# Mutations in a nanobody modelled against a Eubacteriales PBP domain-containing protein

Target, a PBP domain-containing protein from Eubacteriales: MEKEEGHMTPNMERGARIIIHEWVKVRAWDKVLIVTSKEYLAEAKAMEKEASGKARSVNTLLVENKGRHVGIFFDDNEAVFDPYTAIIAATEYSLVTTKAAKRAIQRHKKFLSLPLATNDGRSFLEYDFLTMDTKKSRLMAKAFIKYLKYSEKVRVTTPAGTDMMFYKVGRDPGFFLTEF

Starting binder, a 125-residue nanobody: QVQLVESGGGLVQTGGSLRLSCAASGRGIVPTAMGWFRQAPGKEREFVSSINTFNGRTFYANSVKGRFTISRDNAKNTVYLQMNSLKAEDTAVYYCAAQTQISDNSRKIEDYNYWGQGTQVTVSS

Predicted structure:
Amino acid sequence: MEKEEGHMTPNMERGARIIIHEWVKVRAWDKVLIVTSKEYLAEAKAMEKEASGKARSVNTLLVENKGRHVGIFFDDNEAVFDPYTAIIAATEYSLVTTKAAKRAIQRHKKFLSLPLATNDGRSFLEYDFLTMDTKKSRLMAKAFIKYLKYSEKVRVTTPAGTDMMFYKVGRDPGFFLTEF
Amino acid sequence: QVQLVESGGGLVQTGGSLRLSCAASGRGIVPTAMGWFRQAPGKEREFVSSINTFNGRTFYANSVKGRFTISRDNAKNTVYLQMNSLKAEDTAVYYCAAQTQISDNSRKIEDYNYWGQGTQVTVSS
């Protein structure tokens, strides 16, 4: 349930590079906002590092990992994402159903909902499947989130040596990435 | 990591005015609220005023309502406290503070993670 904040690792940095440059496709004109909680600060810092080398600006908004208050904030502050061109919601649970997220998506902003909750103590950014081609890794991520929604256990293997075990943690995860 | 630098304190006569400034700097993390607390000698630090950085909503302690006005300049990431009709009881060290996690109440001292060094305000008769 709770995840202890970890240190940035080489595999986490590799995953951040893929997310920033291949999934979100951050450009020099982008104003990037990363939304995360204290438990995932290492992941957020890895993505901030990669985005800062390219984007016009990179900022992080910290949220508490308490569902109702976080959802209410993003429902009550619909325009909070307006100053940004790209939003990476790297929280334990998805923000995609909030009014602020819907507004950002309707306004054609780059929006990634990347639930980071795992059951195996590893960072999501460290998983080897991210190194597959971008289309494959996005499909794997989507399939993984779907199976977490309907299963108590999911095991993922690949010919490249990926072998991961995931458990449902009692909340519905959500993955969402706008087309760029 | 947010660094806060206050300015504008000083000595003023009862009924006078002062304007405090607090410049926030730092990389990455966006403050969700900025505000002012004060501490008179022998007393606990107390809430004065705050402003949410994302919607501009303001909060005031009852003892300063109508006399103090908080505002911010987003371009400079600076918060101002305009203090009018000053009283001897307003004498204190004023601290700028920043909150970095979302909260529904920006008046609680325990929700503020970053603090300035303080600036002295002295109100004499």

The site includes the target strand from Val58 to Val63, the adjoining loop residue Glu64, and a largely helical stretch bearing His69, Phe73 and Asn77. Residues are numbered sequentially along each chain, without an antibody numbering scheme. All structures and effects on binding are computed, not measured.

In the binder's CDR1, Gly28 and Val30 form backbone hydrogen bonds with target Thr60, and Ile29 rests on target Leu62. In CDR2, Phe54 and Asn55 meet the target around Phe73 and Asn77. In CDR3, Gln101 lies against target Glu64, and Ile102 against target Val63 and Phe73. Each candidate mutates the running best, initially this binder, and is compared with it.

## 1. p.Thr100Val

For the p.Thr100Val variant, binding to the target probably persists about unchanged. Replacing a hydroxyl with a methyl turns a glancing CDR3 contact with target Leu62 into hydrophobic packing. Binder Asn55 meanwhile loses its hydrogen bond to target Asn77, which may offset the gain. Thr100 stays.

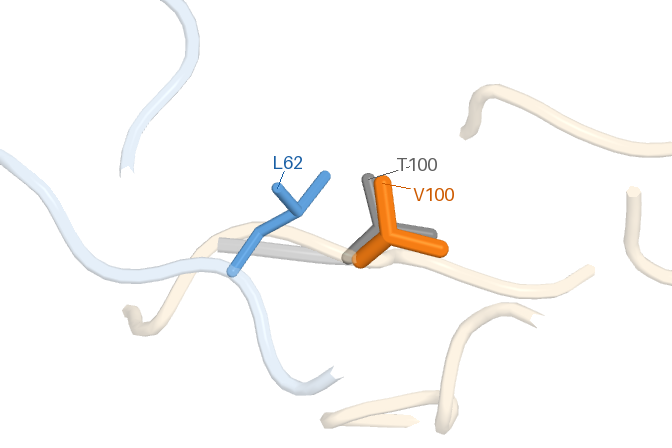
The p.Thr100Val site beside target Leu62, with the old side chain gray, the new one orange and target residues blue. Each close-up shows one of several predicted models, with close polar atoms joined by dashes; the discussion ignores those that don't recur across predictions.

## 2. p.Phe54Asn

With p.Phe54Asn, the interface is predicted to bind far worse. The CDR2 phenyl ring lies against target Phe73 and Asn77, whereas the asparagine variant has no reliably placed complex. A small polar amide presumably cannot replace the ring's broad nonpolar surface. Phe54 is retained.

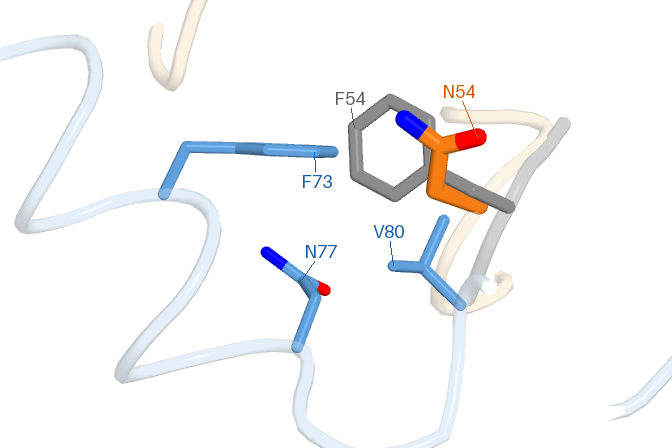
The p.Phe54Asn variant laid onto the earlier pose, with target Phe73, Asn77 and Val80.

## 3. p.Val30Asn

Carrying p.Val30Asn, the binder is expected to hold the target much more loosely. Val30 in CDR1 packs against target Asn59 and Thr60 and pairs its backbone with Thr60. With asparagine, the binding geometry becomes uncertain. Valine's branched side chain favors an extended backbone, so the mutation may undermine both pairing and packing. It is discarded.

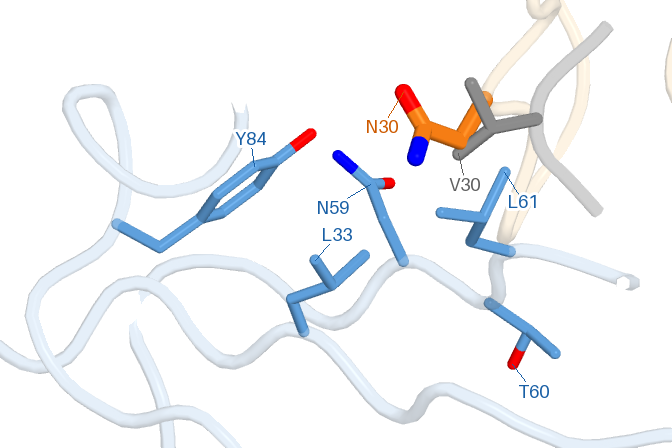
The p.Val30Asn site with target Leu33, Asn59, Thr60, Leu61 and Tyr84.

## 4. p.Thr100Trp + p.Gln101Lys + p.Ile102Val

The p.Thr100Trp + p.Gln101Lys + p.Ile102Val candidate is probably a worse binder. The original CDR3 residues graze target Leu62, meet Glu64, and cover Val63 and Phe73, respectively. No dependable pose emerges for the variant, so its contacts are unknown. Tryptophan's bulk could crowd the strand, but the three effects cannot be separated. None is kept.

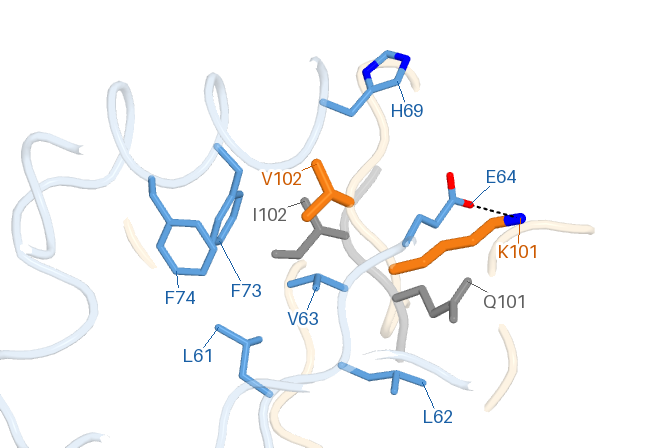
The p.Gln101Lys and p.Ile102Val sites near target Leu62, Val63, Glu64 and Phe73.

## 5. p.Ile29Val

Against the target, the p.Ile29Val form is predicted to perform far worse than the running best. Ile29 in CDR1 leans on target Leu62, and shortening it by one carbon leaves the binder without a well-defined placement. The extra reach may matter for that contact or for supporting the loop. Ile29 remains.

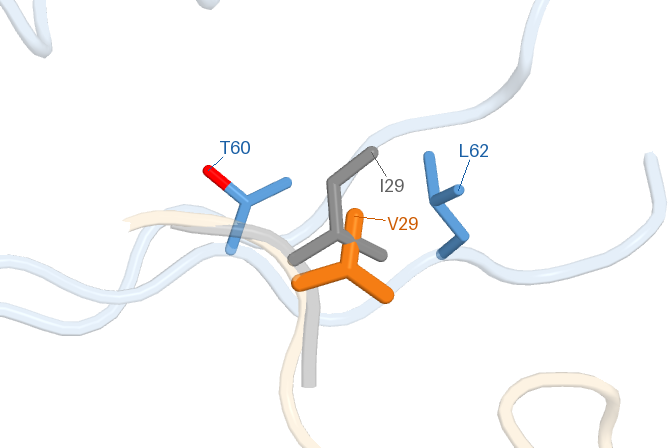
The p.Ile29Val site with target Thr60 and Leu62.

## 6. p.Gln101Val + p.Ser103Arg + p.Asp104Pro

The combination p.Gln101Val + p.Ser103Arg + p.Asp104Pro is computed to stabilize binding. Where Gln101 meets only target Glu64, Val101 also packs against Leu62 and Val63. Positions 103 and 104 previously lack stable contacts, but Arg103 now forms a salt bridge with target Glu64 and Pro104 rests on target His69. Binder Ile102 gains backbone pairing with target Leu62, and binder Ile29 reaches target Thr60.

CDR3 appears to fit the strand more closely while complementing its neighboring negative charge, although no single mutation can be credited. This candidate becomes the running best.

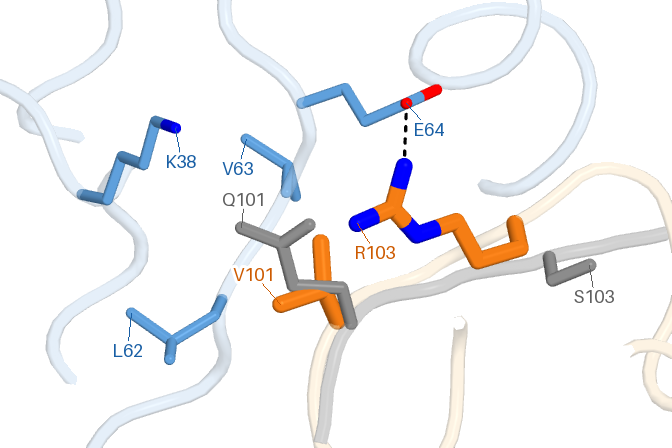
The p.Gln101Val and p.Ser103Arg sites with target Lys38, Leu62, Val63 and Glu64.

## 7. p.Ile29Leu + p.Arg103Tyr

For the p.Ile29Leu + p.Arg103Tyr variant, binding probably deteriorates. Leu29 keeps target Thr60 but leaves Leu62. Tyr103 lies against target Arg68 and, being uncharged, cannot sustain the salt bridge to Glu64. Binder Val30, Ile102 and Pro104 also lose packing with target Thr60, Phe74 and His69, respectively. Either mutation could be responsible, and both are dropped.

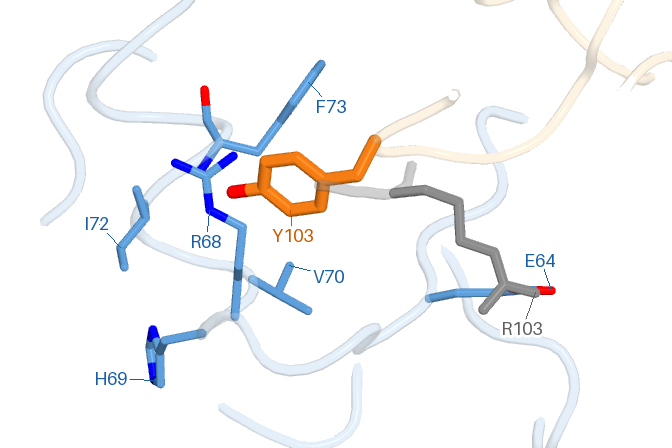
The p.Arg103Tyr site near target Glu64, Arg68, His69 and Phe73.

## 8. p.Asn55Arg + p.Ile102Val

With p.Asn55Arg + p.Ile102Val, the interface is predicted to bind better. In CDR2, Asn55's hydrogen bond to target Asn77 gives way to a longer arginine that lies along Asp76 and Asn77 and hydrogen-bonds to the Asp76 backbone. In CDR3, Val102 gives up target Leu61 and Phe74 but retains Val63, Phe73 and the backbone bond to Leu62.

Arginine's reach may help, and valine evidently preserves the central contacts, but their contributions are not isolated. Both enter the running best.

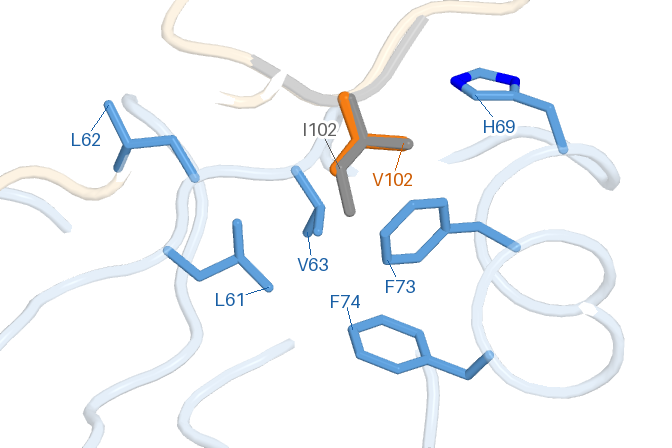
The p.Ile102Val site with target Leu61, Leu62, Val63, His69, Phe73 and Phe74.

## 9. p.Phe54Tyr + p.Val102Thr + p.Pro104Asp

Carrying p.Phe54Tyr + p.Val102Thr + p.Pro104Asp, the binder is expected to hold the target more loosely. It adopts a different pose. Residue 54 leaves target Leu61, Phe73, Asn77 and Val80 for Leu41, Glu48 and Thr60, hydrogen-bonding to Glu48. Thr102 only brushes target Asn59 and Thr60, without valine's pairing and packing, and Asp104 loses target His69. Each mutation adds polarity at a packing position, which plausibly disfavors the original arrangement. None is retained.

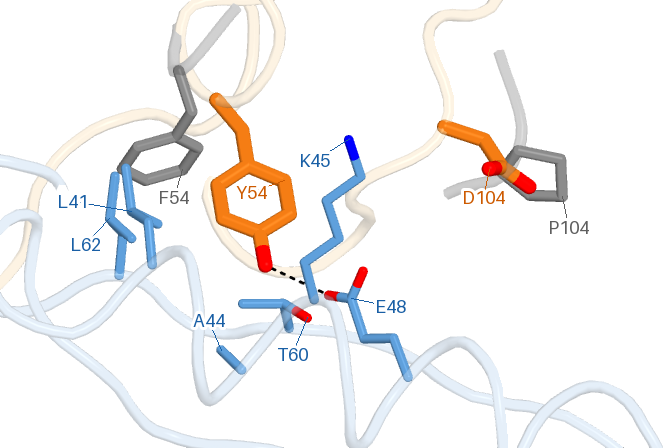
The p.Phe54Tyr and p.Pro104Asp sites, with the old binder laid onto the new pose and target Leu41, Glu48, Thr60 and Leu62 drawn.

## 10. p.Thr100Ser + p.Pro104Asn

The p.Thr100Ser + p.Pro104Asn candidate is probably a worse binder. Ser100 skims target Leu62 as threonine does, while Asn104 gives up proline's contact with target His69. Binder Arg55 separates from target Asp76, and binder Val102 from target Val63. Losing the rigid proline ring may loosen CDR3, though serine could also contribute. The running best is unchanged.

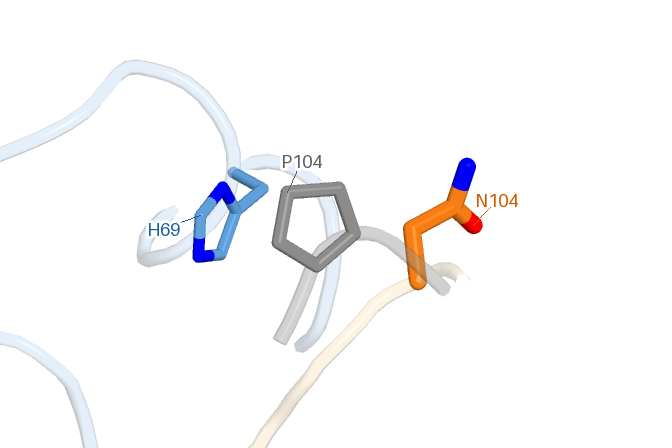
The p.Pro104Asn site beside target His69.

## 11. p.Gly28Ser + p.Pro104Asn

The p.Gly28Ser + p.Pro104Asn form is predicted to perform worse than the running best. Ser28 preserves the CDR1 backbone bond to target Thr60 and adds a hydrogen bond to Glu48. Asn104, however, only grazes target His69, and binder Ile29 and Val30 lose packing with target Thr60 and Leu61, respectively. The recurrence of p.Pro104Asn in a poorer candidate suggests that proline matters, without isolating it. Neither mutation is kept.

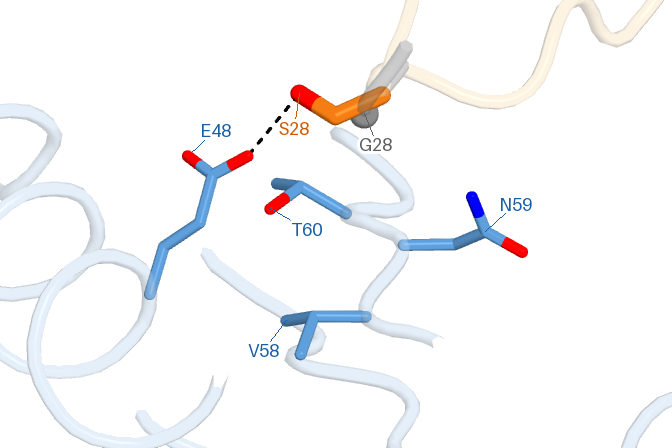
The p.Gly28Ser site with target Glu48, Val58, Asn59 and Thr60.

## 12. p.Asp111Tyr

The mutation p.Asp111Tyr is computed to stabilize binding. Neither residue at this CDR3 position makes a lasting target contact, and binder Arg55 loses its packing against target Asp76. The contacts therefore do not explain the gain, which might arise from altered loop shape or charge. Tyr111 joins the running best.

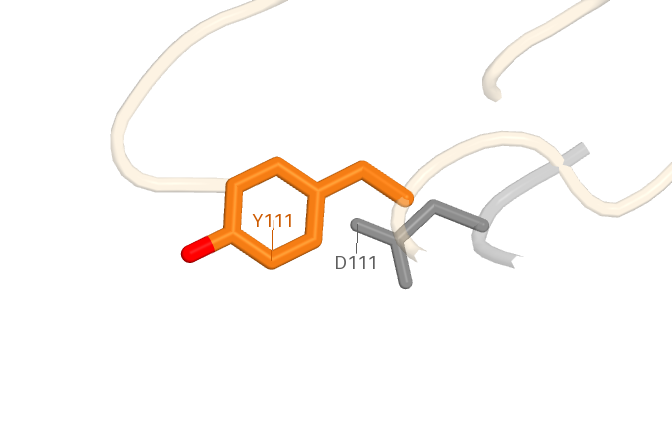
The p.Asp111Tyr site, with no target residue close enough to be drawn.

## 13. p.Pro31Ile

For the p.Pro31Ile variant, binding probably improves. Neither proline nor isoleucine at this CDR1 position steadily touches the target. Binder Val30 loses contact with target Asn59, and binder Val101 with target Glu64, so the contacts again offer no explanation. Removing proline's backbone constraint may let the loop settle more favorably. Ile31 is carried forward.

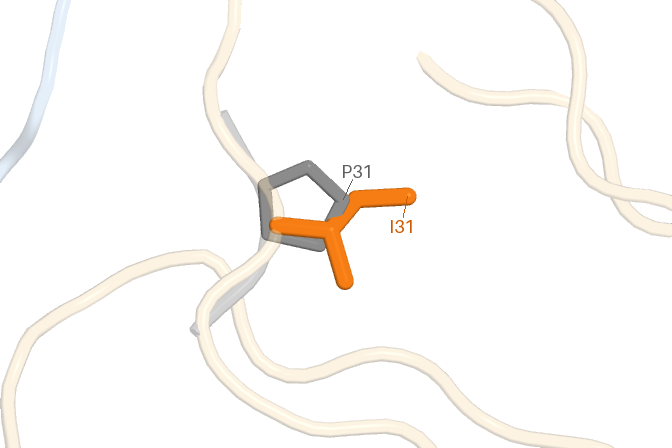
The p.Pro31Ile site, with no target residue near enough to be drawn.

## 14. p.Gly28Thr

With p.Gly28Thr, the interface is predicted to bind about the same. The backbone bond to target Thr60 survives, binder Arg27 gains a backbone hydrogen bond to target Asn59, and binder Ile29 regains target Thr60. There seems to be room for a small side chain, but the added contacts bring no clear advantage. Gly28 stays.

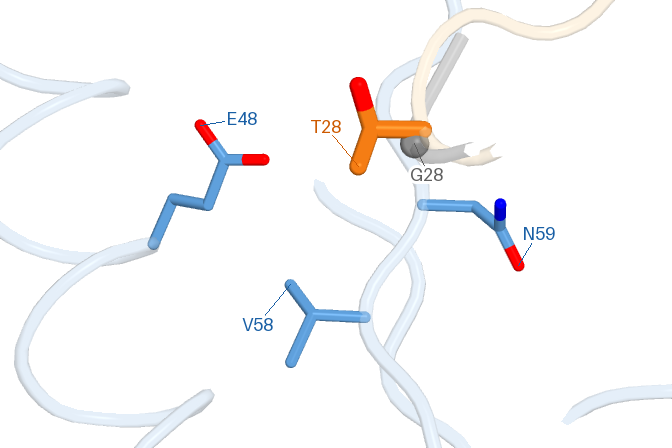
The p.Gly28Thr site with target Glu48, Val58 and Asn59.

## 15. p.Val101Asp

Carrying p.Val101Asp, the binder is expected to hold the target much more loosely. Asp101 retains target Leu62 but loses Val63. Binder Val102 also loses a backbone hydrogen bond to target His69, and binder Arg103 no longer packs against target Glu64. A carboxylate is probably costly against this hydrophobic strand and may be repelled by Glu64. Val101 is retained.

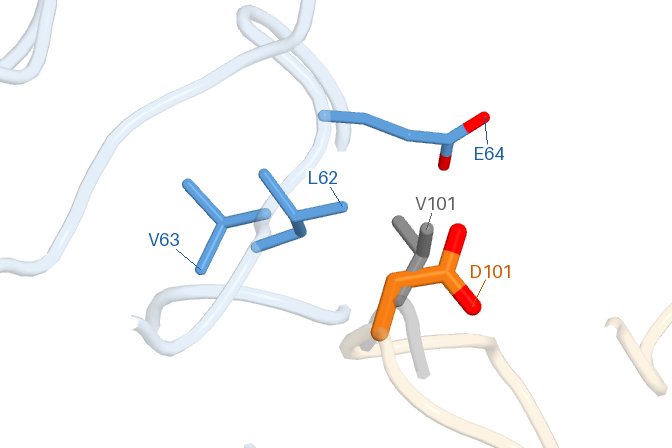
The p.Val101Asp site with target Leu62, Val63 and Glu64.

## 16. p.Phe54Pro + p.Val101Pro

The p.Phe54Pro + p.Val101Pro candidate is probably a far worse binder. The pose shifts, with Pro54 keeping target Asn77 and Val80 but losing Phe73. Pro101 leaves target Val63 and scarcely reaches Leu62. Binder Arg55 and Arg103 lose packing with target Asn77 and Glu64, respectively. Proline lacks phenylalanine's reach and suits strand geometry poorly, so both mutations may contribute. Both are discarded.

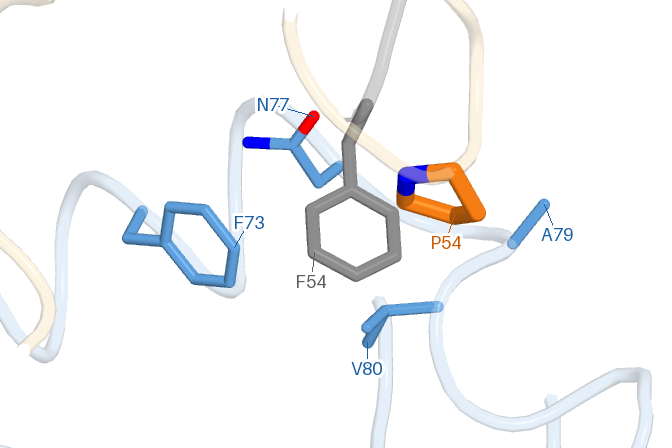
The p.Phe54Pro site with target Phe73, Asn77, Ala79 and Val80.

## 17. p.Gly28Thr + p.Glu110Ser

The p.Gly28Thr + p.Glu110Ser form is predicted to perform on a par with the running best. Thr28 keeps the backbone pairing with target Thr60 and adds hydrogen bonds involving Glu48 and Asn59. Binder position 110 in CDR3 has no persistent target contact before or after. Exposed hydrogen bonds compete with water, which may explain their limited value here. Neither mutation is adopted.

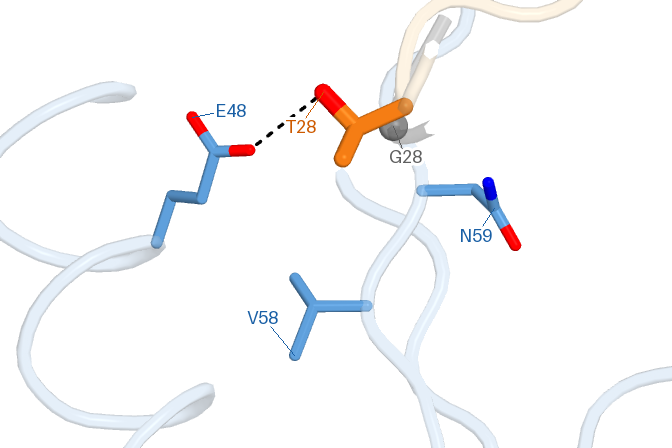
The p.Gly28Thr site in this double variant, with target Glu48, Val58 and Asn59.

## 18. p.Gly28Ser + p.Arg55Trp

The combination p.Gly28Ser + p.Arg55Trp is computed to destabilize binding. Ser28 maintains the backbone bond to target Thr60, and binder Ile29 gains packing there. Whereas Arg55 only rests on target Asn77, Trp55 packs against and hydrogen-bonds to both Asp76 and Asn77. Binder Phe54, however, loses target Asn77. The bulky indole may disturb its neighbor, but the contacts do not settle the cause, and serine may share in it. Neither mutation is kept.

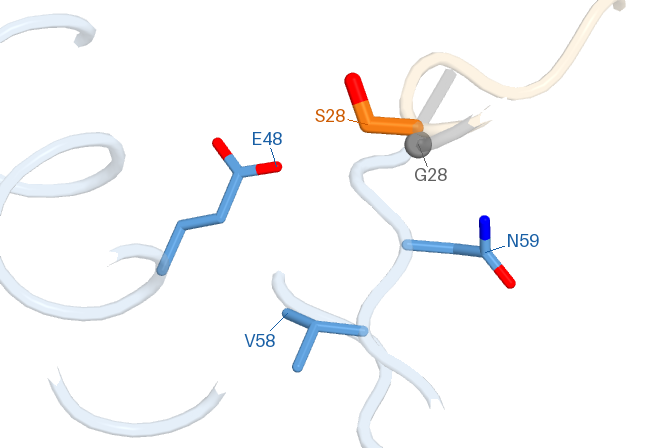
The p.Gly28Ser site in this double variant, with target Glu48, Val58 and Asn59.

## The best design and what the target favors

The overall best is candidate 13, which carries p.Pro31Ile + p.Asn55Arg + p.Gln101Val + p.Ile102Val + p.Ser103Arg + p.Asp104Pro + p.Asp111Tyr. It is predicted to bind far better than the starting nanobody, with a confidently modelled interface.

Final binder: QVQLVESGGGLVQTGGSLRLSCAASGRGIVITAMGWFRQAPGKEREFVSSINTFRGRTFYANSVKGRFTISRDNAKNTVYLQMNSLKAEDTAVYYCAAQTVVRPNSRKIEYYNYWGQGTQVTVSS

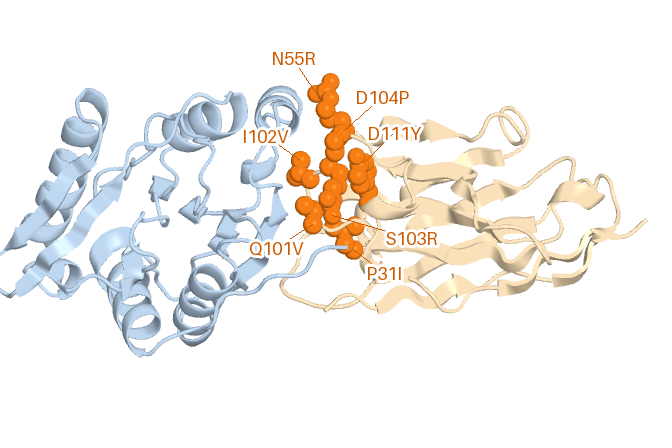
The whole final complex, with the target pale blue, the binder pale orange and side chains that differ from the start as orange spheres.

The predictions favor a binder that pairs its backbone with the target strand and covers the adjacent hydrophobic surface. Binder Gly28 and Val30 bond to target Thr60, and binder Val102 to target Leu62. Branched nonpolar residues suit binder positions 29, 30, 101 and 102, with isoleucine preferred at 29. Binder Phe54 supplies an aromatic ring against target Phe73, Asn77 and Val80.

Around this core, the favored binder has Arg103 opposite target Glu64, Pro104 against target His69 and Arg55 along target Asn77, although each is tested only alongside other mutations. Binder Ile31 and Tyr111 each improve predicted binding without steady target contact.

The predictions argue against shortening Ile29, placing asparagine at binder position 30 or 54, or introducing a negative charge at 101. Prolines at 54 and 101 are disfavored as a pair. Extra hydrogen bonds from position 28 bring no evident gain, so preserving the backbone pairing and nonpolar core takes priority.